# Reshaping a nanobody's interface with a bacterial heme-binding protein

The starting design is a nanobody that sits against a bacterial heme-binding protein, using its three complementarity-determining regions (CDRs) and part of its framework.

Target sequence: MAIKINDFKQISLETVKEMCKAAEEKAKSISISIVFSAVDAGGNLMLLTRMENAFISSIDIAANKAFTALALKQGTHEVTPVIQPGASLYGLQLTNNCRISTFGGGLPIIVDDQVVGAIGVSGGTVEEDMSIAKYALDSINDV

Starting nanobody: QVQLQESGGGLVQAGGSLRLSCAASGNSFRIRSYGWYRQAPGKEREFVAAIWWTGLTFYADSVKGRFTISRDNAKNTVYLQMNSLKPEDTAVYYCASSFPFYWGQGTQVTVSS

The two are predicted to dock like this:
């Protein structure tokens, strides 16, 4: 009896470095310092960079945003409403060793309906972090 | 990037039903998540329901068991089926989509007793 296997796709490190460069450019353009994190399709850390003067707390936060976006296949901003008191997933943030981030700044990388990795950005307001993450994700699309 | 247009609101008697529709334009409908929010006069906008691109659905406690969110990827449309409506469900209902948050213009639902 043959073992059944699945094919999975991974984001390349080269592409991750490209996104990181774009994220740092965007952060500089609005005068903030960030931590950028990216994980592969298995949720393993591929890259973490901290711009000079970025908060030390953003190291863990950016990593958790990337992890969460991969693990739930959703932008971390989409988690916020479903974990409020009275919502279906209240308490989700206490799972996975408290690594589930519940505010924006994490985004999955989706190619052909498959999550191939994810990124996380921390350093500014939630809105700034989301904007930077979106800019980085857009930077790898051909025009 | 994404434009959202709600329809299906109106006046309905308590205990009745309505189905709201949200037509989405723009790219990537299938991999986006959608939600419904509502705002009654003088109150803050509150979460009603969400459907993630993976098919998972979520509801506020106040509507659980009465409202159903669904999506039709072929029609790029999200629905909110509202059953057993109560006067406290009276509000403007907004369709919303993922980052950056995209909102429709809203559709009025009025539930009379």
């Amino acid at each position: 009896m043959a073992i059944k296997i699945n094919d999975f796709k991974q984001i390349s490190l080269e592409t991750v470095k490209e996104m990181c460069k774009a994220a740092e450019e965007k952060a500089k353009s609005i005068s903030i310092s960030i931590v950028f994190s990216a994980v592969d399709a298995g949720g393993n850390l591929m890259l973490l960079t901290r711009m000079e003067n970025a908060f030390i707390s953003s190291i863990d936060i950016a990593a958790n945003k990337a992890f969460t976006a991969l693990a739930l296949k959703q932008g971390t901003h989409e988690v916020t409403p479903v974990i409020q008191p009275g919502a279906s997933l209240y308490g989700l943030q206490l799972t996975n060793n408290c690594r589930i981030s519940t505010f924006g700044g994490g985004l999955p990388i989706i190619v052909d309906d498959q999550v191939v990795g994810a990124i996380g950005v921390s350093g500014g307001t939630v809105e700034e972090d989301m904007s930077i993450a979106k800019y980085a994700l857009d930077s790898i699309n051909d025009v | 990037q994404v434009q959202l247009q709600e329809s299906g609101g109106g006046l309905v008697q308590a205990g009745g039903s309505l189905r709201l529709s949200c037509a989405a334009s723009g790219n990537s409908f299938r991999i986006r998540s959608y939600g419904w929010y509502r705002q009654a006069p003088g109150k803050e906008r509150e979460f009603v329901a969400a459907i993630w691109w993976t098919g998972l659905t979520f509801y506020a406690d106040s509507v659980k068991g009465r409202f159903t969110i669904s999506r039709d990827n072929a029609k790029n449309t999200v629905y909110l089926q509202m059953n057993s409506l109560k006067p406290e469900d009276t509000a403007v209902y907004y369709c919303a989509s993922s980052f950056p948050f995209y909102w429709g213009q809203g559709t009025q639902v009025t539930v009379s007793s």

Residues are numbered sequentially along each chain, not by an antibody scheme. The structures and binding effects described here may be plausible, but they are predictions, not measurements.

CDR2 supplies much of the starting interface. Its Trp52, Trp53, Thr54, Phe58 and Tyr59 lie along the target's helix and loop segments from Leu72 to Leu89, with framework residues Phe47 and Asp61 touching the same stretch. In CDR1, Arg30 forms a salt bridge with target Asp113, while CDR3 meets the target's helical residues His77, Glu78, Met130 and Lys134.

Each trial makes one substitution in the reference, meaning the best design so far, and is compared with it.

## CDR2 and CDR1 along the target's loops

Trial 1 changes Thr54 to Ile in CDR2, where the threonine rests against target Lys73. The variant ranks worse, and the starting design remains the reference. The model cannot place the variant with confidence, so there are no new contacts to interpret. Isoleucine keeps threonine's branching but is larger and lacks a hydroxyl, which may be a poorer match beside a charged lysine.

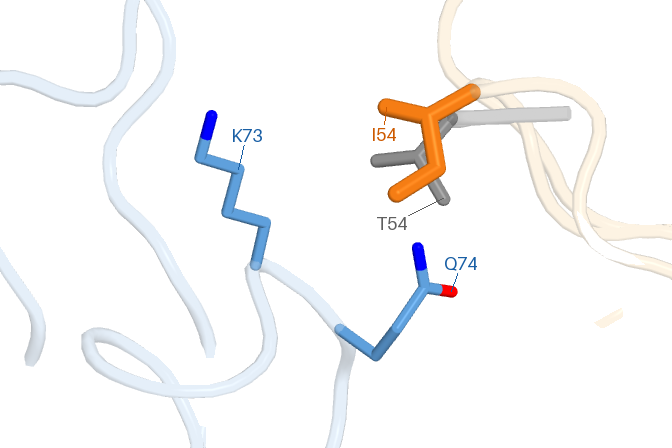
Thr54 to Ile, laid onto the reference pose near target Lys73 and Gln74, with the old side chain in gray, the new one in orange and target residues in blue. Dashes in these pictures mark polar contacts in a single prediction; the text follows the consensus of the predictions, so the two can differ.

Trial 2 changes Tyr59 to Trp, further along CDR2. The tyrosine's backbone forms a hydrogen bond with target Ser88. Predicted affinity is higher, and Trp59 is carried forward.

The tryptophan keeps that bond, adds one between its own backbone and that of Ser88, and lies against the serine. Elsewhere, binder Trp53 gains contact with target Asp113, while binder Phe58 gives up its contact with Ser88. The larger ring probably covers this target loop better and helps align the backbones. A side chain can thus influence hydrogen bonds in which it takes no direct part.

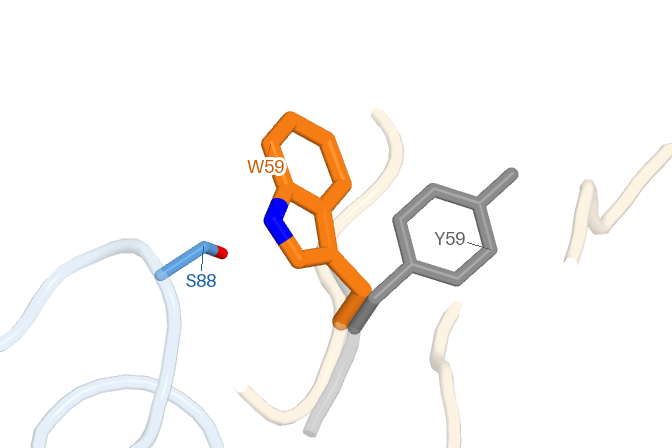
Tyr59 to Trp beside target Ser88.

Trial 3 changes Ile31 to Tyr in CDR1. In the current reference, the isoleucine only grazes target Asp113. The modelled interaction gets stronger, so Tyr31 joins Trp59 in the reference.

The tyrosine sits against target Ile110 and Asp113 and hydrogen-bonds to both the backbone and the side chain of the aspartate. Binder Ser33 also settles against target Glu78. Tyrosine seems to suit this mixed patch because it offers a ring to the nonpolar isoleucine and a hydroxyl to the polar groups next to it.

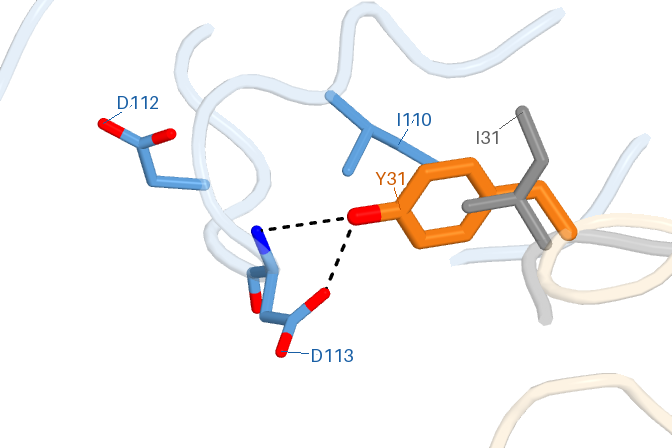
Ile31 to Tyr with target Ile110, Asp112 and Asp113.

## The tryptophans of CDR2

Trial 4 changes Trp52 to Leu. This tryptophan lies across target Leu72, Gln74, Glu78 and Val79, where a loop runs into a helix. The variant ranks far worse and is set aside. No reliable binding geometry emerges for it, so any explanation is tentative. Leucine is hydrophobic too, but it probably cannot span the surface that the broad, flat indole ring of tryptophan covers.

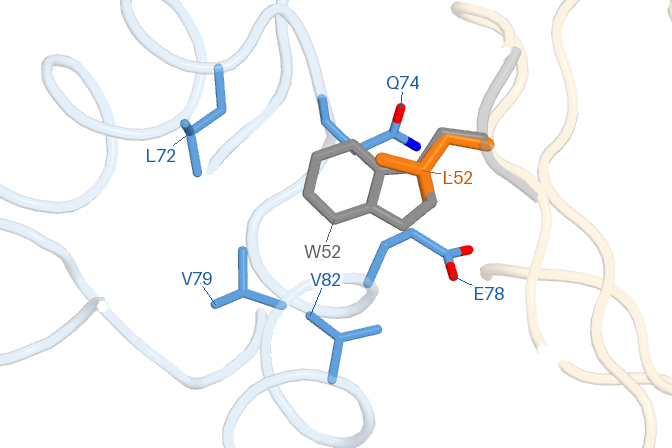
Trp52 to Leu, laid onto the reference pose among target Leu72, Gln74, Glu78, Val79 and Val82.

In trial 5 the substitution is Trp53 to Phe. The tryptophan hydrogen-bonds to the backbone of target Lys73 and leans on target Ile110 and Asp113. By the model, this variant is far less likely to bind, and Trp53 stays.

Phenylalanine touches target Lys73, Gln74 and Ile110, but its ring has no hydrogen-bond donor, and it loses the contact with Asp113. Binder Tyr31 also loses its bond to the Asp113 backbone. Both the NH group and the size of the indole appear to matter, perhaps partly by supporting the neighbouring CDR1 contact.

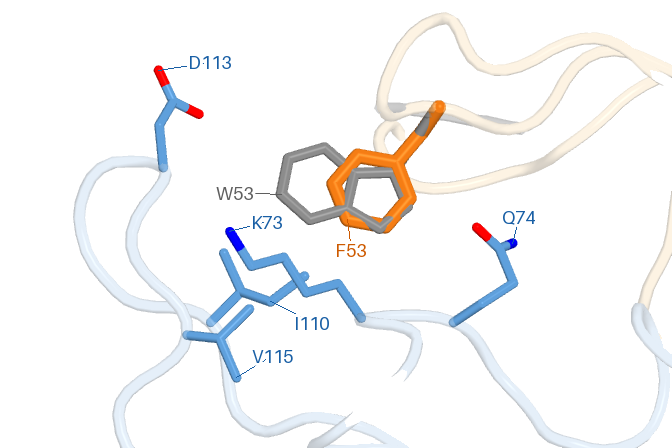
Trp53 to Phe with target Lys73, Gln74, Ile110, Asp113 and Val115.

Trial 6 changes Trp59 to Leu, replacing the residue that covers target Ser88 and bonds to it through the binder's backbone. Predicted affinity is much lower, so the reference keeps Trp59.

Leucine merely brushes target Gly86, Ala87 and Ser88. The hydrogen bonds to Ser88 disappear, and binder Trp52 loses contact with target Val79. Since leucine has the same backbone groups as tryptophan, a reasonable inference is that a large aromatic side chain helps hold them in position against the loop.

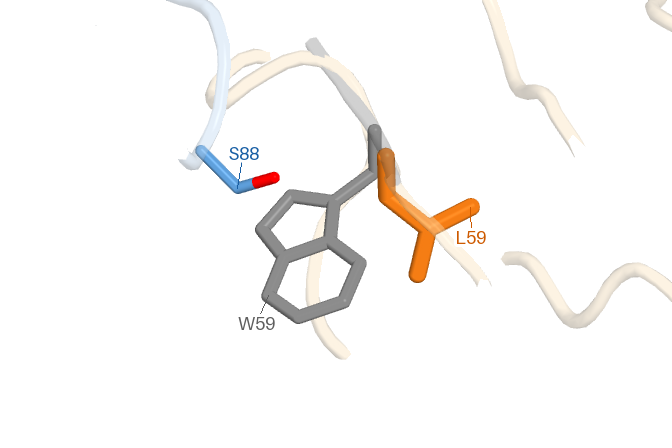
Trp59 to Leu next to target Ser88.

## CDR3 and the target's helices

Trial 7 changes Ser98 to Asp in CDR3, where the serine hydrogen-bonds to target Glu78. The variant ranks better and becomes the reference, now carrying Tyr31, Trp59 and Asp98.

The aspartate forms a salt bridge with target Lys134 and a hydrogen bond with target His77, while its backbone bonds to Glu78. Framework residues Tyr37 and Phe47 gain contacts with target Pro81 and Val82, respectively. There are apparent costs as well. Asp98 lies close to the similarly negative Glu78, binder Arg32 is near the similarly positive Lys134, and binder Phe99 leaves His77, Met130 and Lys134. The new interactions plausibly outweigh these penalties, which shows why a charge has to be judged against all of its neighbours.

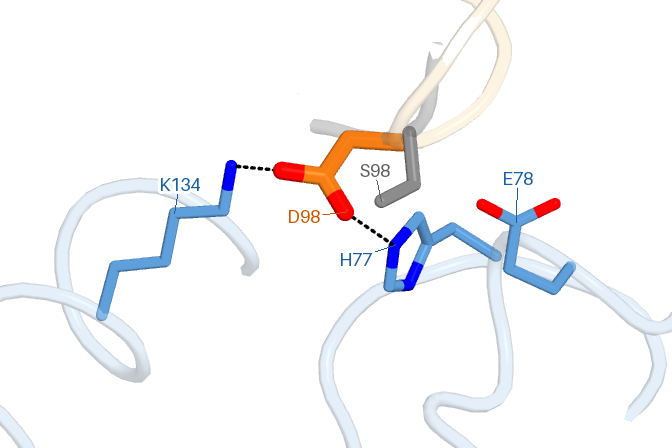
Ser98 to Asp among target His77, Glu78 and Lys134.

## CDR2 over the target's Val79, Val82 and Leu89

Trial 8 changes Phe58 to Asn. The phenylalanine ring rests on a hydrophobic patch formed by target Val82 and Leu89. The modelled interaction gets much weaker, and the substitution is dropped. The variant's placement is too uncertain to yield contacts, but a short polar amide would be expected to cover these nonpolar side chains less well than a ring does.

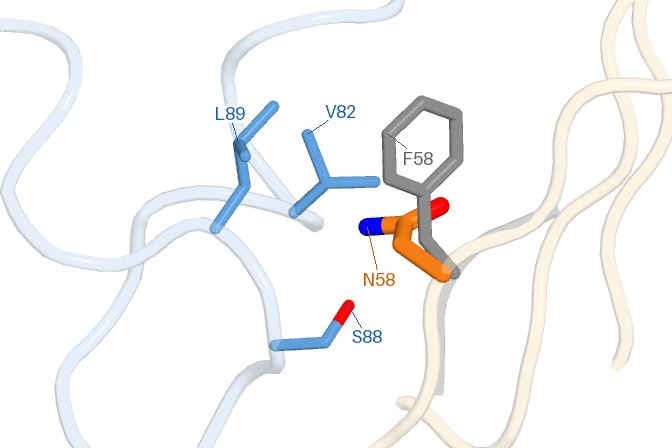
Phe58 to Asn, laid onto the reference pose near target Val82, Ser88 and Leu89.

Trial 9 changes Trp52 to Arg, at the position that contacts target Leu72, Gln74, Glu78 and Val79. Predicted affinity is far lower, leaving the reference as it is. The model finds no dependable arrangement for this complex. Arginine could in principle pair with Glu78, but a flexible, charged side chain is probably a poor substitute for the indole against Leu72 and Val79. A nearby opposite charge does not guarantee a gain.

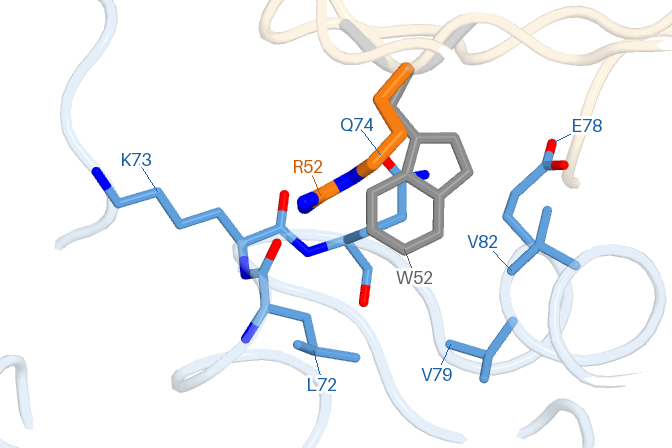
Trp52 to Arg, laid onto the reference pose with target Leu72, Lys73, Gln74, Glu78, Val79 and Val82.

Trial 10 changes Phe58 to Gly, removing the side chain that meets target Val82 and Leu89. The design ranks worse, and Phe58 is retained.

Glycine makes only glancing contact with target Val82 and Ser88. Binder Tyr37, Phe47 and Trp52 lose their respective contacts with target Pro81, Ala87 and Val79. In CDR3, however, Asp98 now presses on target Glu78, and Phe99 and Phe101 on target His77. The nanobody may be shifting toward CDR3, which could partly offset the uncovered patch and explain why the setback is smaller than with asparagine.

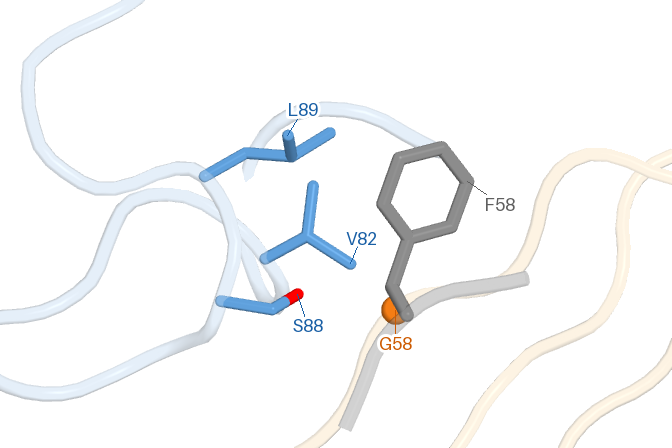
Phe58 to Gly with target Val82, Ser88 and Leu89.

Trial 11 changes Trp52 to Gly, taking away the ring that lies on target Leu72, Gln74, Glu78 and Val79. The model rates this variant much less likely to bind, and it is not kept.

Only a faint contact with Gln74 remains at this position. The effect reaches CDR3, where Asp98 loses its hydrogen bonds to target His77 and Glu78, and Phe99 loses its backbone bond to Glu78. Together with the leucine and arginine variants, this suggests that Trp52 both covers its own patch and helps seat the rest of the nanobody on the helix.

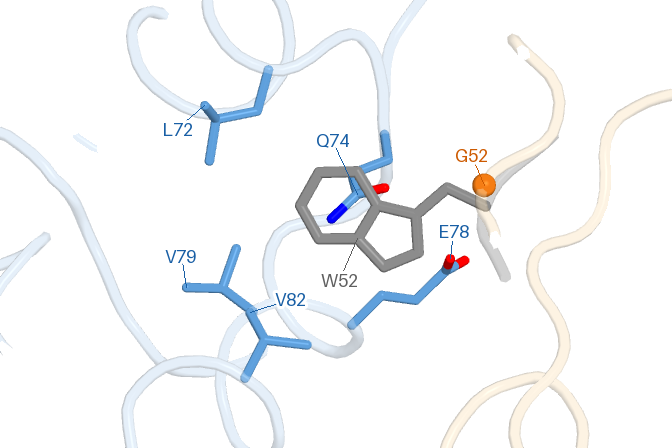
Trp52 to Gly among target Leu72, Gln74, Glu78, Val79 and Val82.

In trial 12 the substitution is Phe58 to Leu, exchanging one nonpolar side chain for another over target Val82 and Leu89. The variant ranks far worse, so the reference is unchanged. Its position on the target cannot be predicted with any confidence. Hydrophobicity alone does not appear to be enough here, and the reach or flat shape of the ring may be what counts. Why leucine fares worse than glycine is unexplained.

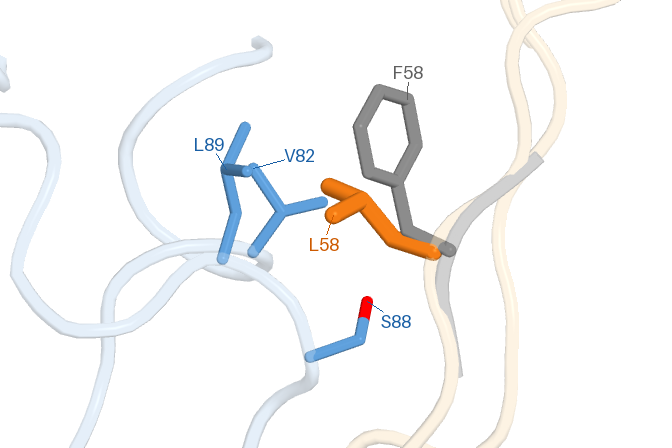
Phe58 to Leu, laid onto the reference pose beside target Val82, Ser88 and Leu89.

## The CDR3 salt bridge and the CDR2 rings

Trial 13 changes Asp98 to Glu. The aspartate pairs with target Lys134, hydrogen-bonds to target His77 and bonds through its backbone to target Glu78, whose negative charge is close by. Predicted affinity is about the same, and Asp98 remains in the reference.

Glutamate preserves the salt bridge and the hydrogen bonds. It avoids the close approach to the charge of Glu78, and binder Arg32 no longer crowds Lys134, although binder Trp53 loses contact with target Val115. The position seems to need a carboxylate more than a particular side-chain length, and relieving the like-charge pairs brings no evident net benefit.

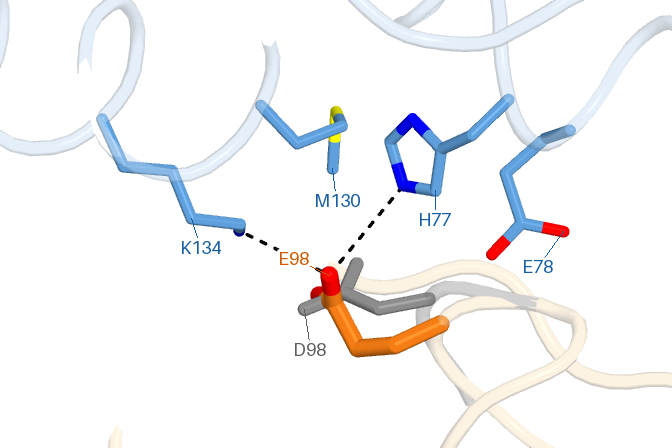
Asp98 to Glu with target His77, Glu78, Met130 and Lys134.

Trial 14 changes Trp53 to Tyr. In this reference, the tryptophan bonds to the backbone of target Lys73 and touches target Ile110, Asp113 and Val115. The modelled interaction gets weaker, and the tryptophan is kept.

Tyrosine retains the bond to the Lys73 backbone and lies against Lys73 and Ile110, but not against Asp113 or Val115. Binder Tyr31 again loses its bond to the Asp113 backbone, and binder Phe99 loses its backbone bond to target Glu78. Having a hydrogen-bond donor may be why tyrosine costs less than phenylalanine did, although those trials have different references. Neither smaller ring reproduces the indole's coverage.

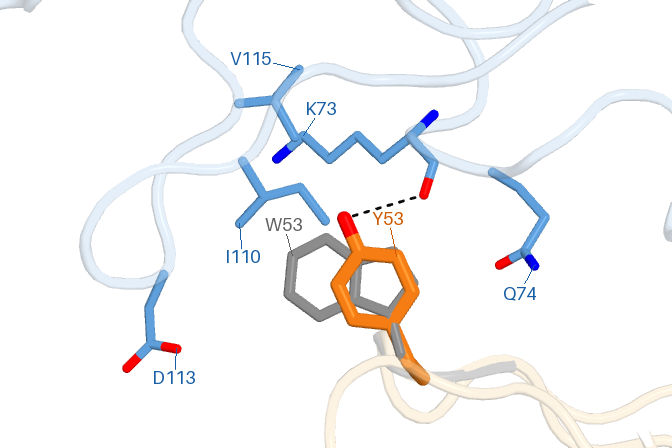
Trp53 to Tyr near target Lys73, Gln74, Ile110, Asp113 and Val115.

Trial 15 changes Phe58 to Ser, again at the contact with target Val82 and Leu89. Predicted affinity is much lower, and the substitution is discarded. Serine still touches both residues, while binder Trp52 loses contact with target Glu78. These modest changes do not readily account for so large a drop, though a small polar side chain presumably buries much less of the patch than phenylalanine does.

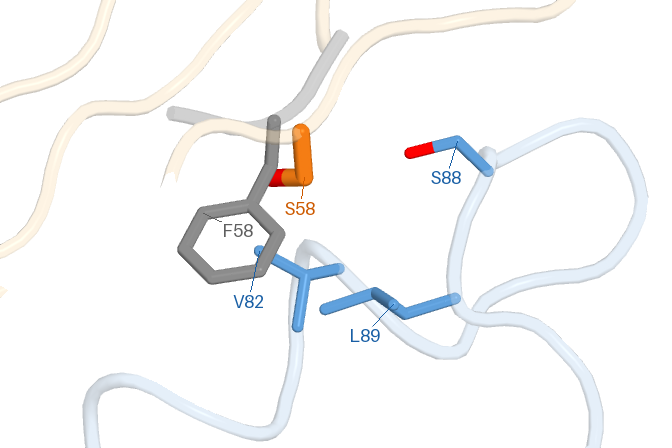
Phe58 to Ser beside target Val82, Ser88 and Leu89.

## The whole interface

The best design overall is the one from trial 7, combining Ile31 to Tyr, Tyr59 to Trp and Ser98 to Asp. It ranks far better than the starting nanobody, and its interface is predicted with confidence.

Final nanobody: QVQLQESGGGLVQAGGSLRLSCAASGNSFRYRSYGWYRQAPGKEREFVAAIWWTGLTFWADSVKGRFTISRDNAKNTVYLQMNSLKPEDTAVYYCASDFPFYWGQGTQVTVSS

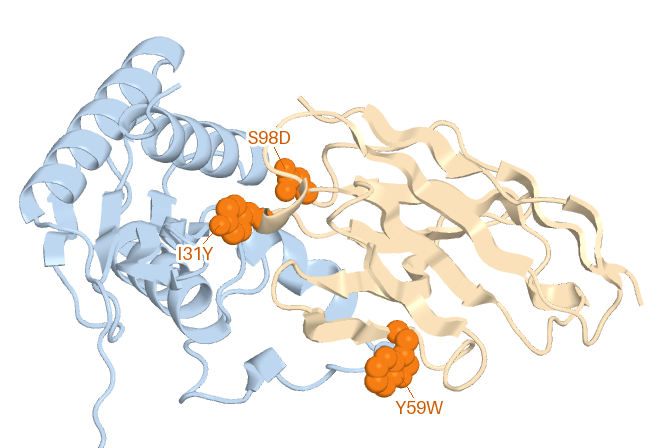
The final complex, with the target in pale blue, the nanobody in pale orange and the substituted side chains Tyr31, Trp59 and Asp98 as orange spheres.

Against this target, the predictions favor a binder built around an aromatic CDR2. Trp52 spans the surface around target Leu72 and Val79, Trp53 bonds to the backbone of target Lys73 while reaching Ile110 and Val115, Phe58 covers target Val82 and Leu89, and Trp59 lies against target Ser88. Around this core, they favor a ring with a hydroxyl at binder position 31, facing target Ile110 and Asp113, and an acidic side chain at binder position 98, either Asp or Glu, facing target His77 and Lys134.

The predictions argue against shrinking the CDR2 aromatics, even by seemingly conservative steps such as Trp53 to Phe or Phe58 to Leu. They also disfavor arginine at position 52, small polar residues at position 58 and isoleucine in place of Thr54. In the model, the target is best served by large rings that fit its surface, flanked by polar groups that each have a specific partner.